# An antibody Fv against an AlpA family phage regulatory protein

The target was an AlpA family phage regulatory protein from an uncultured Caudovirales phage.

Target sequence: MSNSGRMSKSQIDWDMIDTYAELKGVSYWARRKWRQRNHVPHKWRIGLVWWSAGRISLKWFQDMDKQNQEEAA

Starting Fv, numbered sequentially along each chain: VH: EVQLVESGGGLMRPGGSLKLSCAASGFKFKYHLESWVRQTPEKRLEWVAYITYDGEDKYYADTEKGRFTISRDNAKNTLYLQLSSLKIEDTAMYYCVRNLADKGQKLYWGQGTSVTVSS VL: DIKMTQSPSSMYASLGERVTFTCKASQDVIGDLSWFQQRPGKSPKTLIYRASSLADGVPSRFSGSGSGQDYSLTISSLEYEDMGVYFCLQFADYTPTFGGGTKLELK

Modelled complex:
């Protein structure tokens, strides 16, 4: 299995984030930017943990932030 | 059918320890967040602790910090709460509570197990 | 922690009446608020989640509304089985916190 398994899991995670954000009234363009930039604003993170029943966890966000720091370096 | 069954409650003196258990059945979903919520004799509800499906994230209410330990054994489908240094104000019905990933913020509650701390 | 205030602590109403419960948060909870019913001798049951979404199996006479710090639960026409205590709960902070509850009694 090439990258399709990782992309499927990542797509499932982002689909959950997108659904939550849409229900909160976040615009399509803002949600698209979150995914493109691999960054979810801090405002939404705790609600996403509870919405996802822990699939999108605090560790998930820590890993996301660490990846962004490594790419900027 | 989701079923959560708590056990391990009892009558204790201050300073004592108990280990509560919550056996779960009927869950088929891979991802869930498990919690302990207690209800005082005055009927107030308090979130005590929670743990993510893989045990990577644990959180405790400030009033229980350092005295309680939440854990889970996924092979046995069982949630635990170790209560230590018990105080009279820990007297409560302790509920096992679970979120499932595809249900948003919908909670499933157990029947509760009673903990009484008195001198 | 976010403080959740429910008032009044108890109320009386007649069958068929419209009943409204209120819940105020000490800060914006961004609609991440649920309502629970606890019938006498029973565990709590979810009625409403995300401020206004009806949980599965809950009668349509229940509805939720609000935003920011102010939220309401409404029973459009009170029925006998609606007796119990109603709690709000926020999921906008690391520690979810409950309101103190409002006990509903029939006249």
């Amino acid at each position: 299995m090439s990258n399709s398994g990782r992309m499927s899991k990542s797509q499932i995670d982002w689909d959950m984030i997108d659904t939550y954000a849409e229900l909160k009234g976040v615009s399509y363009w803002a949600r698209r930017k979150w995914r493109q930039r691999n960054h979810v604003p801090h405002k939404w993170r705790i609600g996403l943990v509870w919405w996802s029943a822990g699939r999108i966890s605090l560790k998930w966000f820590q890993d996301m932030d660490k990846q962004n720091q490594e790419e900027a370096a | 059918e989701v079923q959560l069954v708590e056990s391990g409650g009892g009558l204790m003196r201050p300073g004592g320890s108990l280990k509560l258990s919550c056996a779960a059945s009927g869950f088929k979903f891979k991802y869930h967040l498990e919690s302990w919520v207690r209800q005082t004799p005055e009927k107030r509800l308090e979130w005590v602790a929670y743990i993510t499906y893989d045990g990577e994230d644990k959180y405790y209410a400030d009033t229980e910090k350092g005295r309680f330990t939440i854990s889970r054994d996924n092979a046995k489908n069982t949630l635990y709460l170790q209560l230590s240094s018990l105080k009279i104000e820990d007297t409560a019905m302790y509920y096992c509570v679970r979120n499932l990933a595809d249900k948003g913020q919908k909670l499933y509650w157990g029947q509760g197990t009673s903990v009484t701390v008195s001198s | 922690d976010i403080k959740m205030t429910q008032s009044p602590s108890s109320m009386y109403a007649s069958l068929g009446e419209r009943v409204t419960f209120t819940c105020k948060a000490s800060q914006d909870v961004i609609g991440d608020l649920s309502w629970f019913q606890q019938r006498p001798g029973k565990s709590p049951k979810t009625l409403i989640y995300r401020a206004s979404s009806l949980a599965d199996g809950v009668p349509s006479r229940f509805s939720g509304s609000g935003s920011g710090q102010d939220y309401s639960l409404t029973i459009s026409s009170l029925e006998y089985e609606d007796m119990g205590v109603y709690f709000c709960l926020q999921f906008a902070d690391y520690t979810p916190t409950f309101g103190g509850g409002t006990k509903l009694e029939l006249k």

Every structure and every effect on binding below was computed by prediction rather than measured.

## VH CDR-H1 and its neighbours

With VH L33T, the binder was predicted to rank below the starting design. L33 had packed against target W50 and A53 and made a backbone hydrogen bond with A53. The mutant had no reliable pose to inspect, but threonine, being shorter and polar, may have covered this nonpolar patch less well.

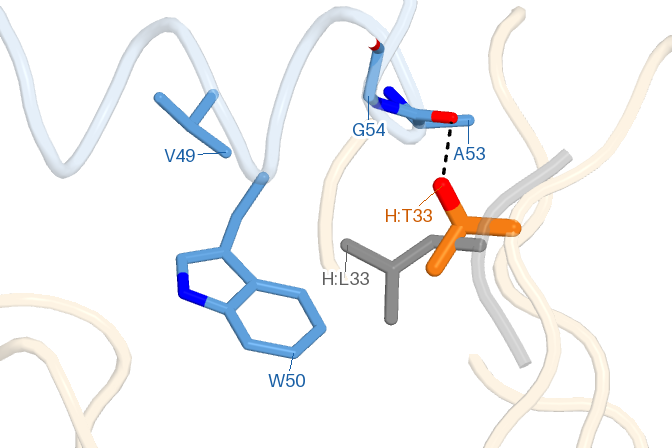
VH L33T beside target V49, W50, A53 and G54, with the old side chain gray, the new one orange and the target's residues blue. The close-ups each come from a single predicted structure, whose polar contacts are dashed; the text goes by what most predictions agree on, which may be fewer bonds.

Given VH H32R + VH L33K + VH L100G + VL F91Y, the model expected greatly diminished binding. VH H32 and L100 had only grazed target A53, while VH L33 and VL F91 had both rested against target W50. Again no dependable pose emerged. Lysine could have been costly to bury there, but no single change could be blamed.

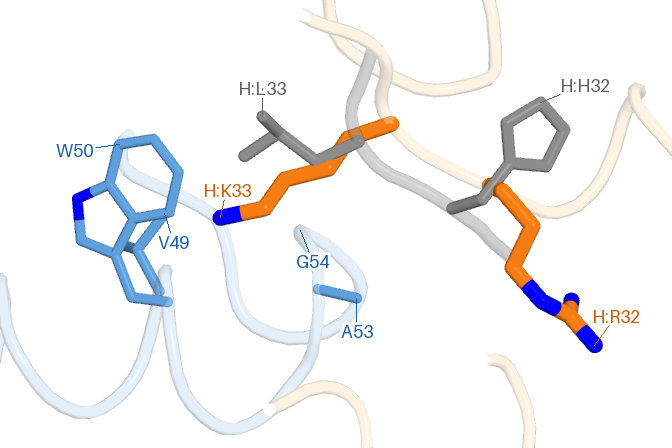
VH L33K and VH H32R, laid onto the earlier design's pose, with target V49, W50, A53 and G54.

In silico, VH L100M left affinity about the same. Leucine's faint contact with target A53 gave way to a methionine with no steady contact. Elsewhere, VH T52 gained packing on target G54 and VH Y53 on target R55, without evident benefit. The change was not kept.

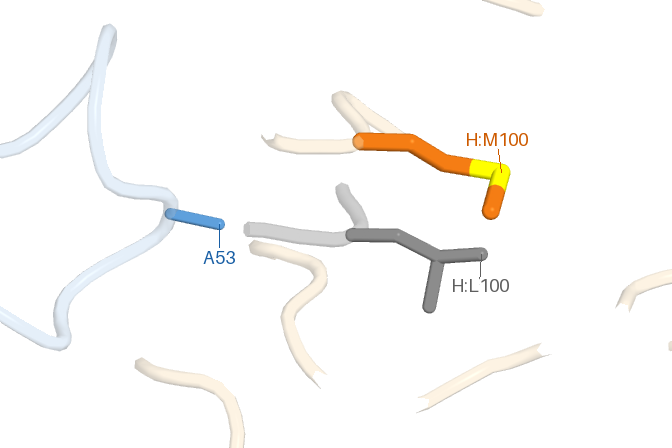
VH L100M near target A53.

For VH Y31T, predicted binding stayed roughly put. Tyrosine had hydrogen-bonded to target R55 and lain against it, whereas threonine made no lasting contact. That interaction seemed dispensable, perhaps because water could replace it. The starting design remained the best design so far.

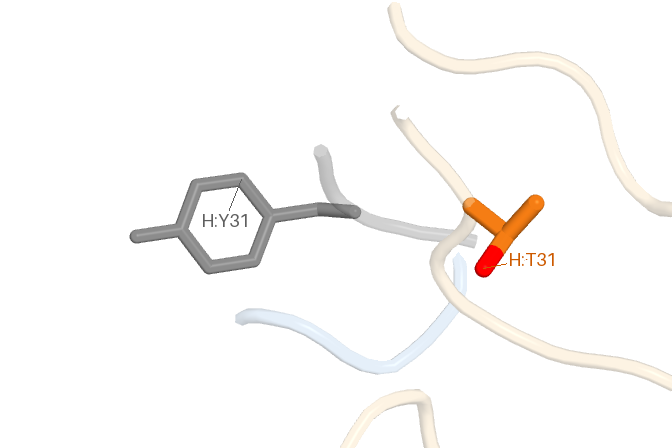
VH Y31T, with the old binder laid onto the new pose and no target residue close enough to be drawn.

## The surface around target W50

The computed effect of VL F91V on binding was positive. Both side chains packed on target W50, so the clearer differences lay nearby. VH Q105 gained a hydrogen bond to the backbone of target G47 and packing on target W51, and VL I30 reached target K43, although VL R50 lost target L23. Removing the ring may have let the surrounding loops settle closer. This mutant became the best design so far.

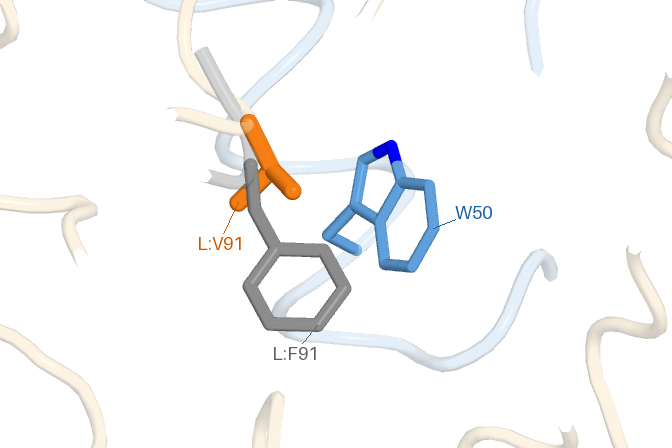
VL F91V beside target W50.

With VH Q105Y, the binder likely ranked far below the best design so far. Tyrosine kept the hydrogen bond to target G47 and packed on G47 and W50, but lost glutamine's contact with target W51. VL G31 also lost a backbone hydrogen bond to target K24, while VL D32 and R50 stopped packing on target Y20 and W51, respectively. The rigid ring may have wedged VL away from the target. Glutamine stayed.

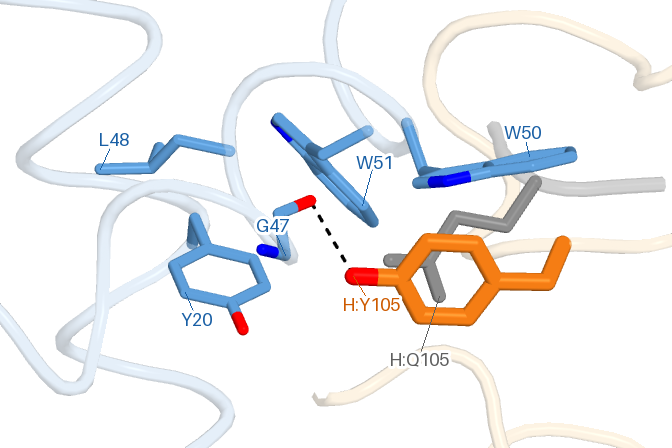
VH Q105Y among target Y20, G47, L48, W50 and W51.

Given VH H32N + VH L33I + VL V91L + VL Y94V, the model expected improved binding. VH N32 made a backbone-to-backbone hydrogen bond with target A53, which histidine had hardly touched. VH I33 retained leucine's packing on target V49, W50 and A53 and added G54. VL L91 stayed on target W50, and VL V94 lay against target I46, where tyrosine had contacted L58. Compact aliphatic side chains plausibly suited this greasy surface, though the credit could not be divided. All four changes were carried forward.

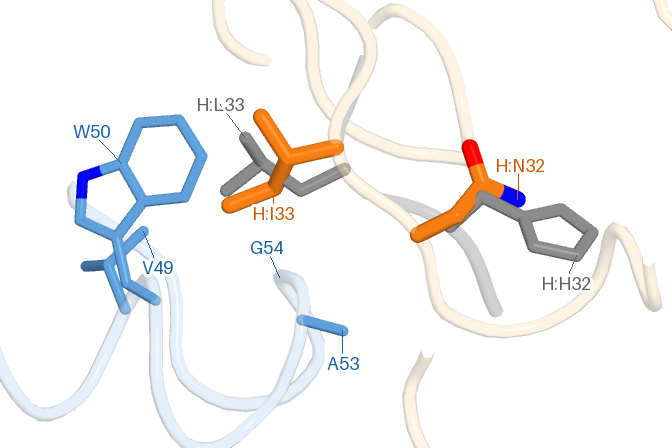
VH L33I and VH H32N with target V49, W50, A53 and G54.

## VL CDR-L1, CDR-L2 and the wider interface

In silico, VL D32A lowered affinity sharply. Aspartate had formed a salt bridge with target K24 and had both hydrogen-bonded to and packed on target Y20. Alanine only brushed target W50 and W51, and the binder took a different pose. The carboxylate appeared to be an anchor that a methyl group could not replace.

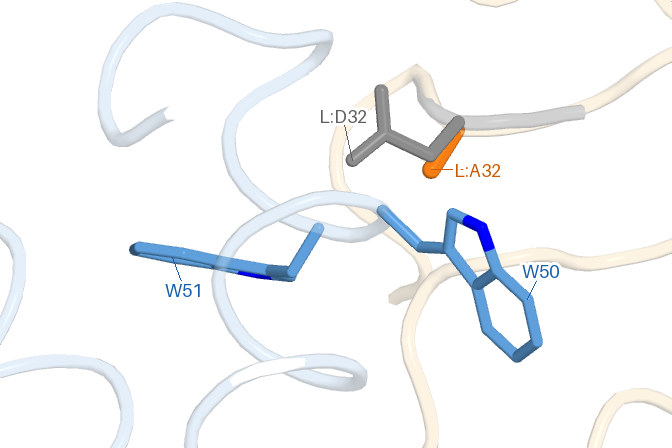
VL D32A with target W50 and W51, the old binder laid onto the new pose.

For VH Y53G + VH G104L + VL D28G + VL L91Y, predicted binding went down steeply. The new glycines gave up VH Y53's packing on target G54 and VL D28's slight contact with target K43. VH L104 packed on target W51, which glycine had scarcely reached, and VL Y91 remained on target W50. However, VH N99, VL I30 and VL D32 lost their packing on target A53, K43 and Y20, respectively. Crowding near the tryptophans would fit the earlier gain from VL F91V, but looser loops from the new glycines could also have contributed.

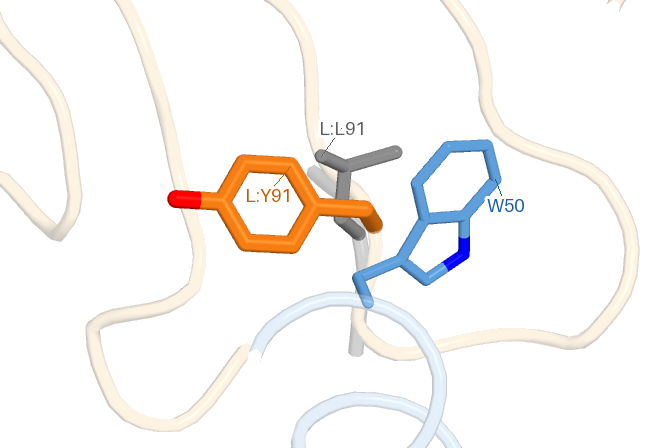
VL L91Y beside target W50.

The computed effect of VH I33Y + VH D57Y + VL G31R + VL R50S was strongly negative. VH Y33 held target W50 and A53 but lost V49 and G54. VH D57 had hydrogen-bonded to target S57 and the backbone of L58 and K59, whereas tyrosine merely packed on S57 and K59. VL R31 made a backbone hydrogen bond to target K24, which glycine had barely contacted in the preceding pose. VL S50 only skimmed target L23 and W51, replacing arginine's packing on W51. The loss of aspartate's hydrogen bonds was one plausible cause among several.

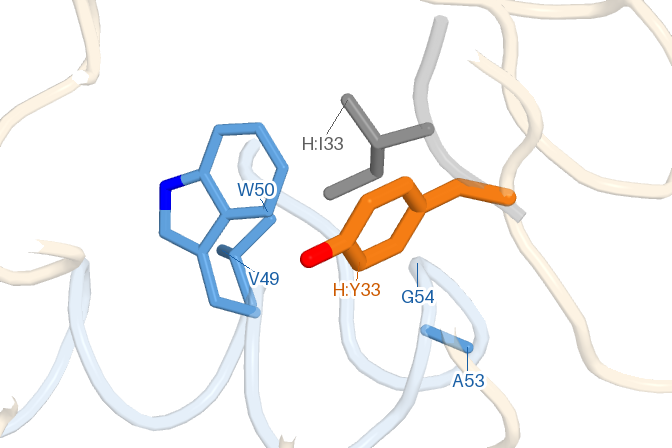
VH I33Y with target V49, W50, A53 and G54.

With VL R50I, the binder was predicted to rank alongside the best design so far. Isoleucine preserved arginine's packing on target W51 and added L23, while VH D57 lost its hydrogen bond to target S57. This suggested that nonpolar contact could serve here without the positive charge. The change was not adopted.

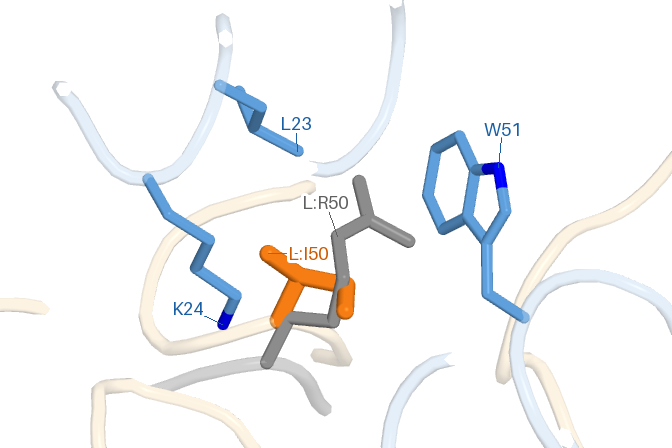
VL R50I beside target L23, K24 and W51.

Given VL D32G, the model expected greatly diminished binding. The interactions with target Y20 and K24 vanished, glycine just grazed target W51, and the pose shifted. VH D57 lost its hydrogen bond to target S57, and VH N99 lost both a hydrogen bond to the backbone of target W50 and packing on A53. As with alanine, removing the carboxylate seemed to unsettle the whole Fv, so aspartate stayed.

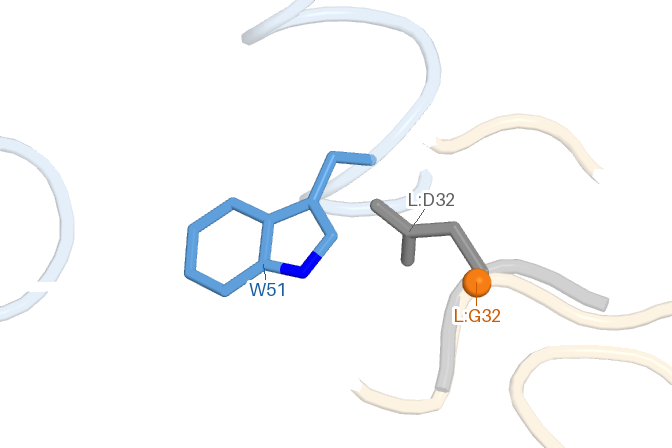
VL D32G near target W51, with the old binder laid onto the new pose.

## VH CDR-H2 and CDR-H1

In silico, VH T52N raised affinity. Threonine had hardly reached target G54, whereas asparagine packed against it and hydrogen-bonded to its backbone. Glycine leaves its backbone accessible, and the longer amide side chain probably had the reach to use it. This mutant became the best design so far.

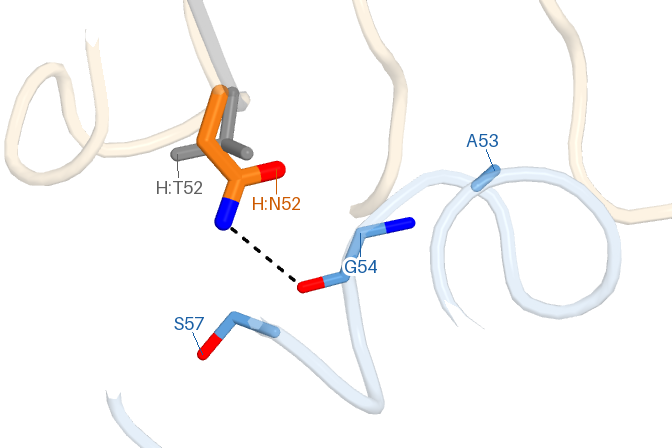
VH T52N beside target A53, G54 and S57.

For VH E56S, predicted binding stayed about where it was. Neither glutamate nor serine made steady contact with the target, so the charge seemed to matter little, despite lying next to VH D57. The change was not kept.

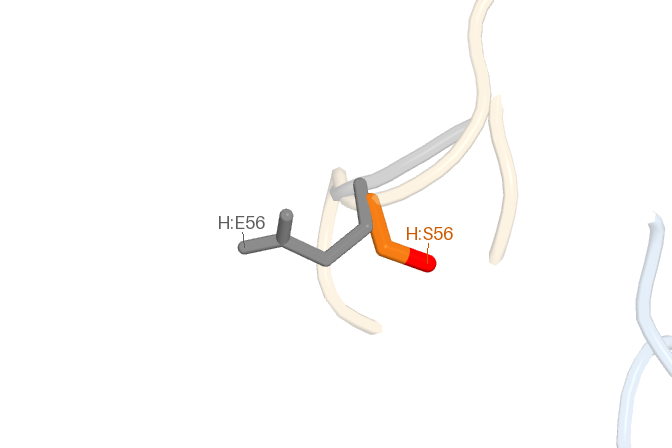
VH E56S, with no target residue close enough to be drawn.

The computed effect of VH K28T was essentially neutral. Lysine had no persistent contact with the target, and threonine gained none, which probably explained the indifference. Lysine was retained.

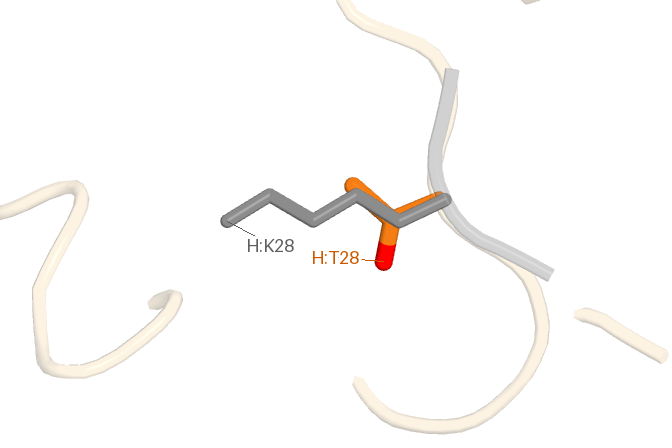
VH K28T, with no target residue near enough to be shown.

## The resulting Fv and what the target favors

The best design overall carried VH H32N + VH L33I + VH T52N + VL F91L + VL Y94V. It was predicted to bind far better than the start, with a confidently modelled interface.

Final sequence: VH: EVQLVESGGGLMRPGGSLKLSCAASGFKFKYNIESWVRQTPEKRLEWVAYINYDGEDKYYADTEKGRFTISRDNAKNTLYLQLSSLKIEDTAMYYCVRNLADKGQKLYWGQGTSVTVSS VL: DIKMTQSPSSMYASLGERVTFTCKASQDVIGDLSWFQQRPGKSPKTLIYRASSLADGVPSRFSGSGSGQDYSLTISSLEYEDMGVYFCLQLADVTPTFGGGTKLELK

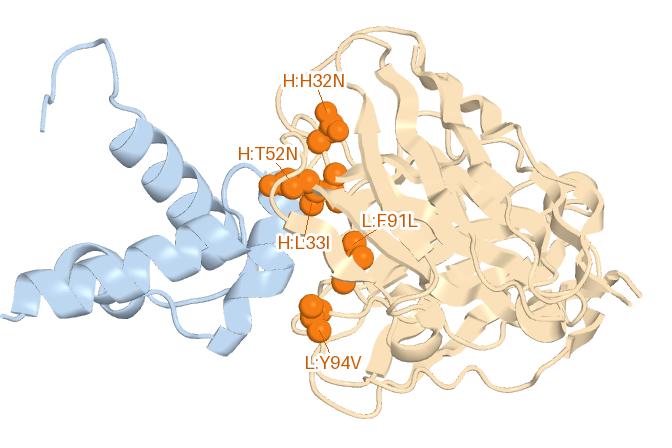
The whole final complex, with the target pale blue, the binder pale orange and the side chains that differ from the start as orange spheres.

The predictions favored close packing around target W50, supplied by VH I33, W47, Y50, N99 and Q105 and by VL L91. Aliphatic side chains suited VH 33 and VL 91, and valine at VL 94 covered target I46, although the final residues at these positions were only tested together. Beside target W51, VL 50 accepted either arginine or isoleucine.

Around that core, the predictions favored well-placed polar groups. The clearest was aspartate at VL 32, paired with target Y20 and K24. Asparagine at VH 52 and glutamine at VH 105 reached the backbone of target G54 and G47, respectively. VH N32 and D57 made further bonds to the target backbone, but neither position was changed alone. VH 28, 31, 56 and 100 each tolerated the one single substitution tried.

The predictions argued against trimming VL D32 to alanine or glycine, putting threonine at VH 33, or putting tyrosine at VH 105. Tyrosine at VL 91, and lysine or tyrosine at VH 33, appeared only in much poorer combined mutants, so they deserved caution without being individually ruled out.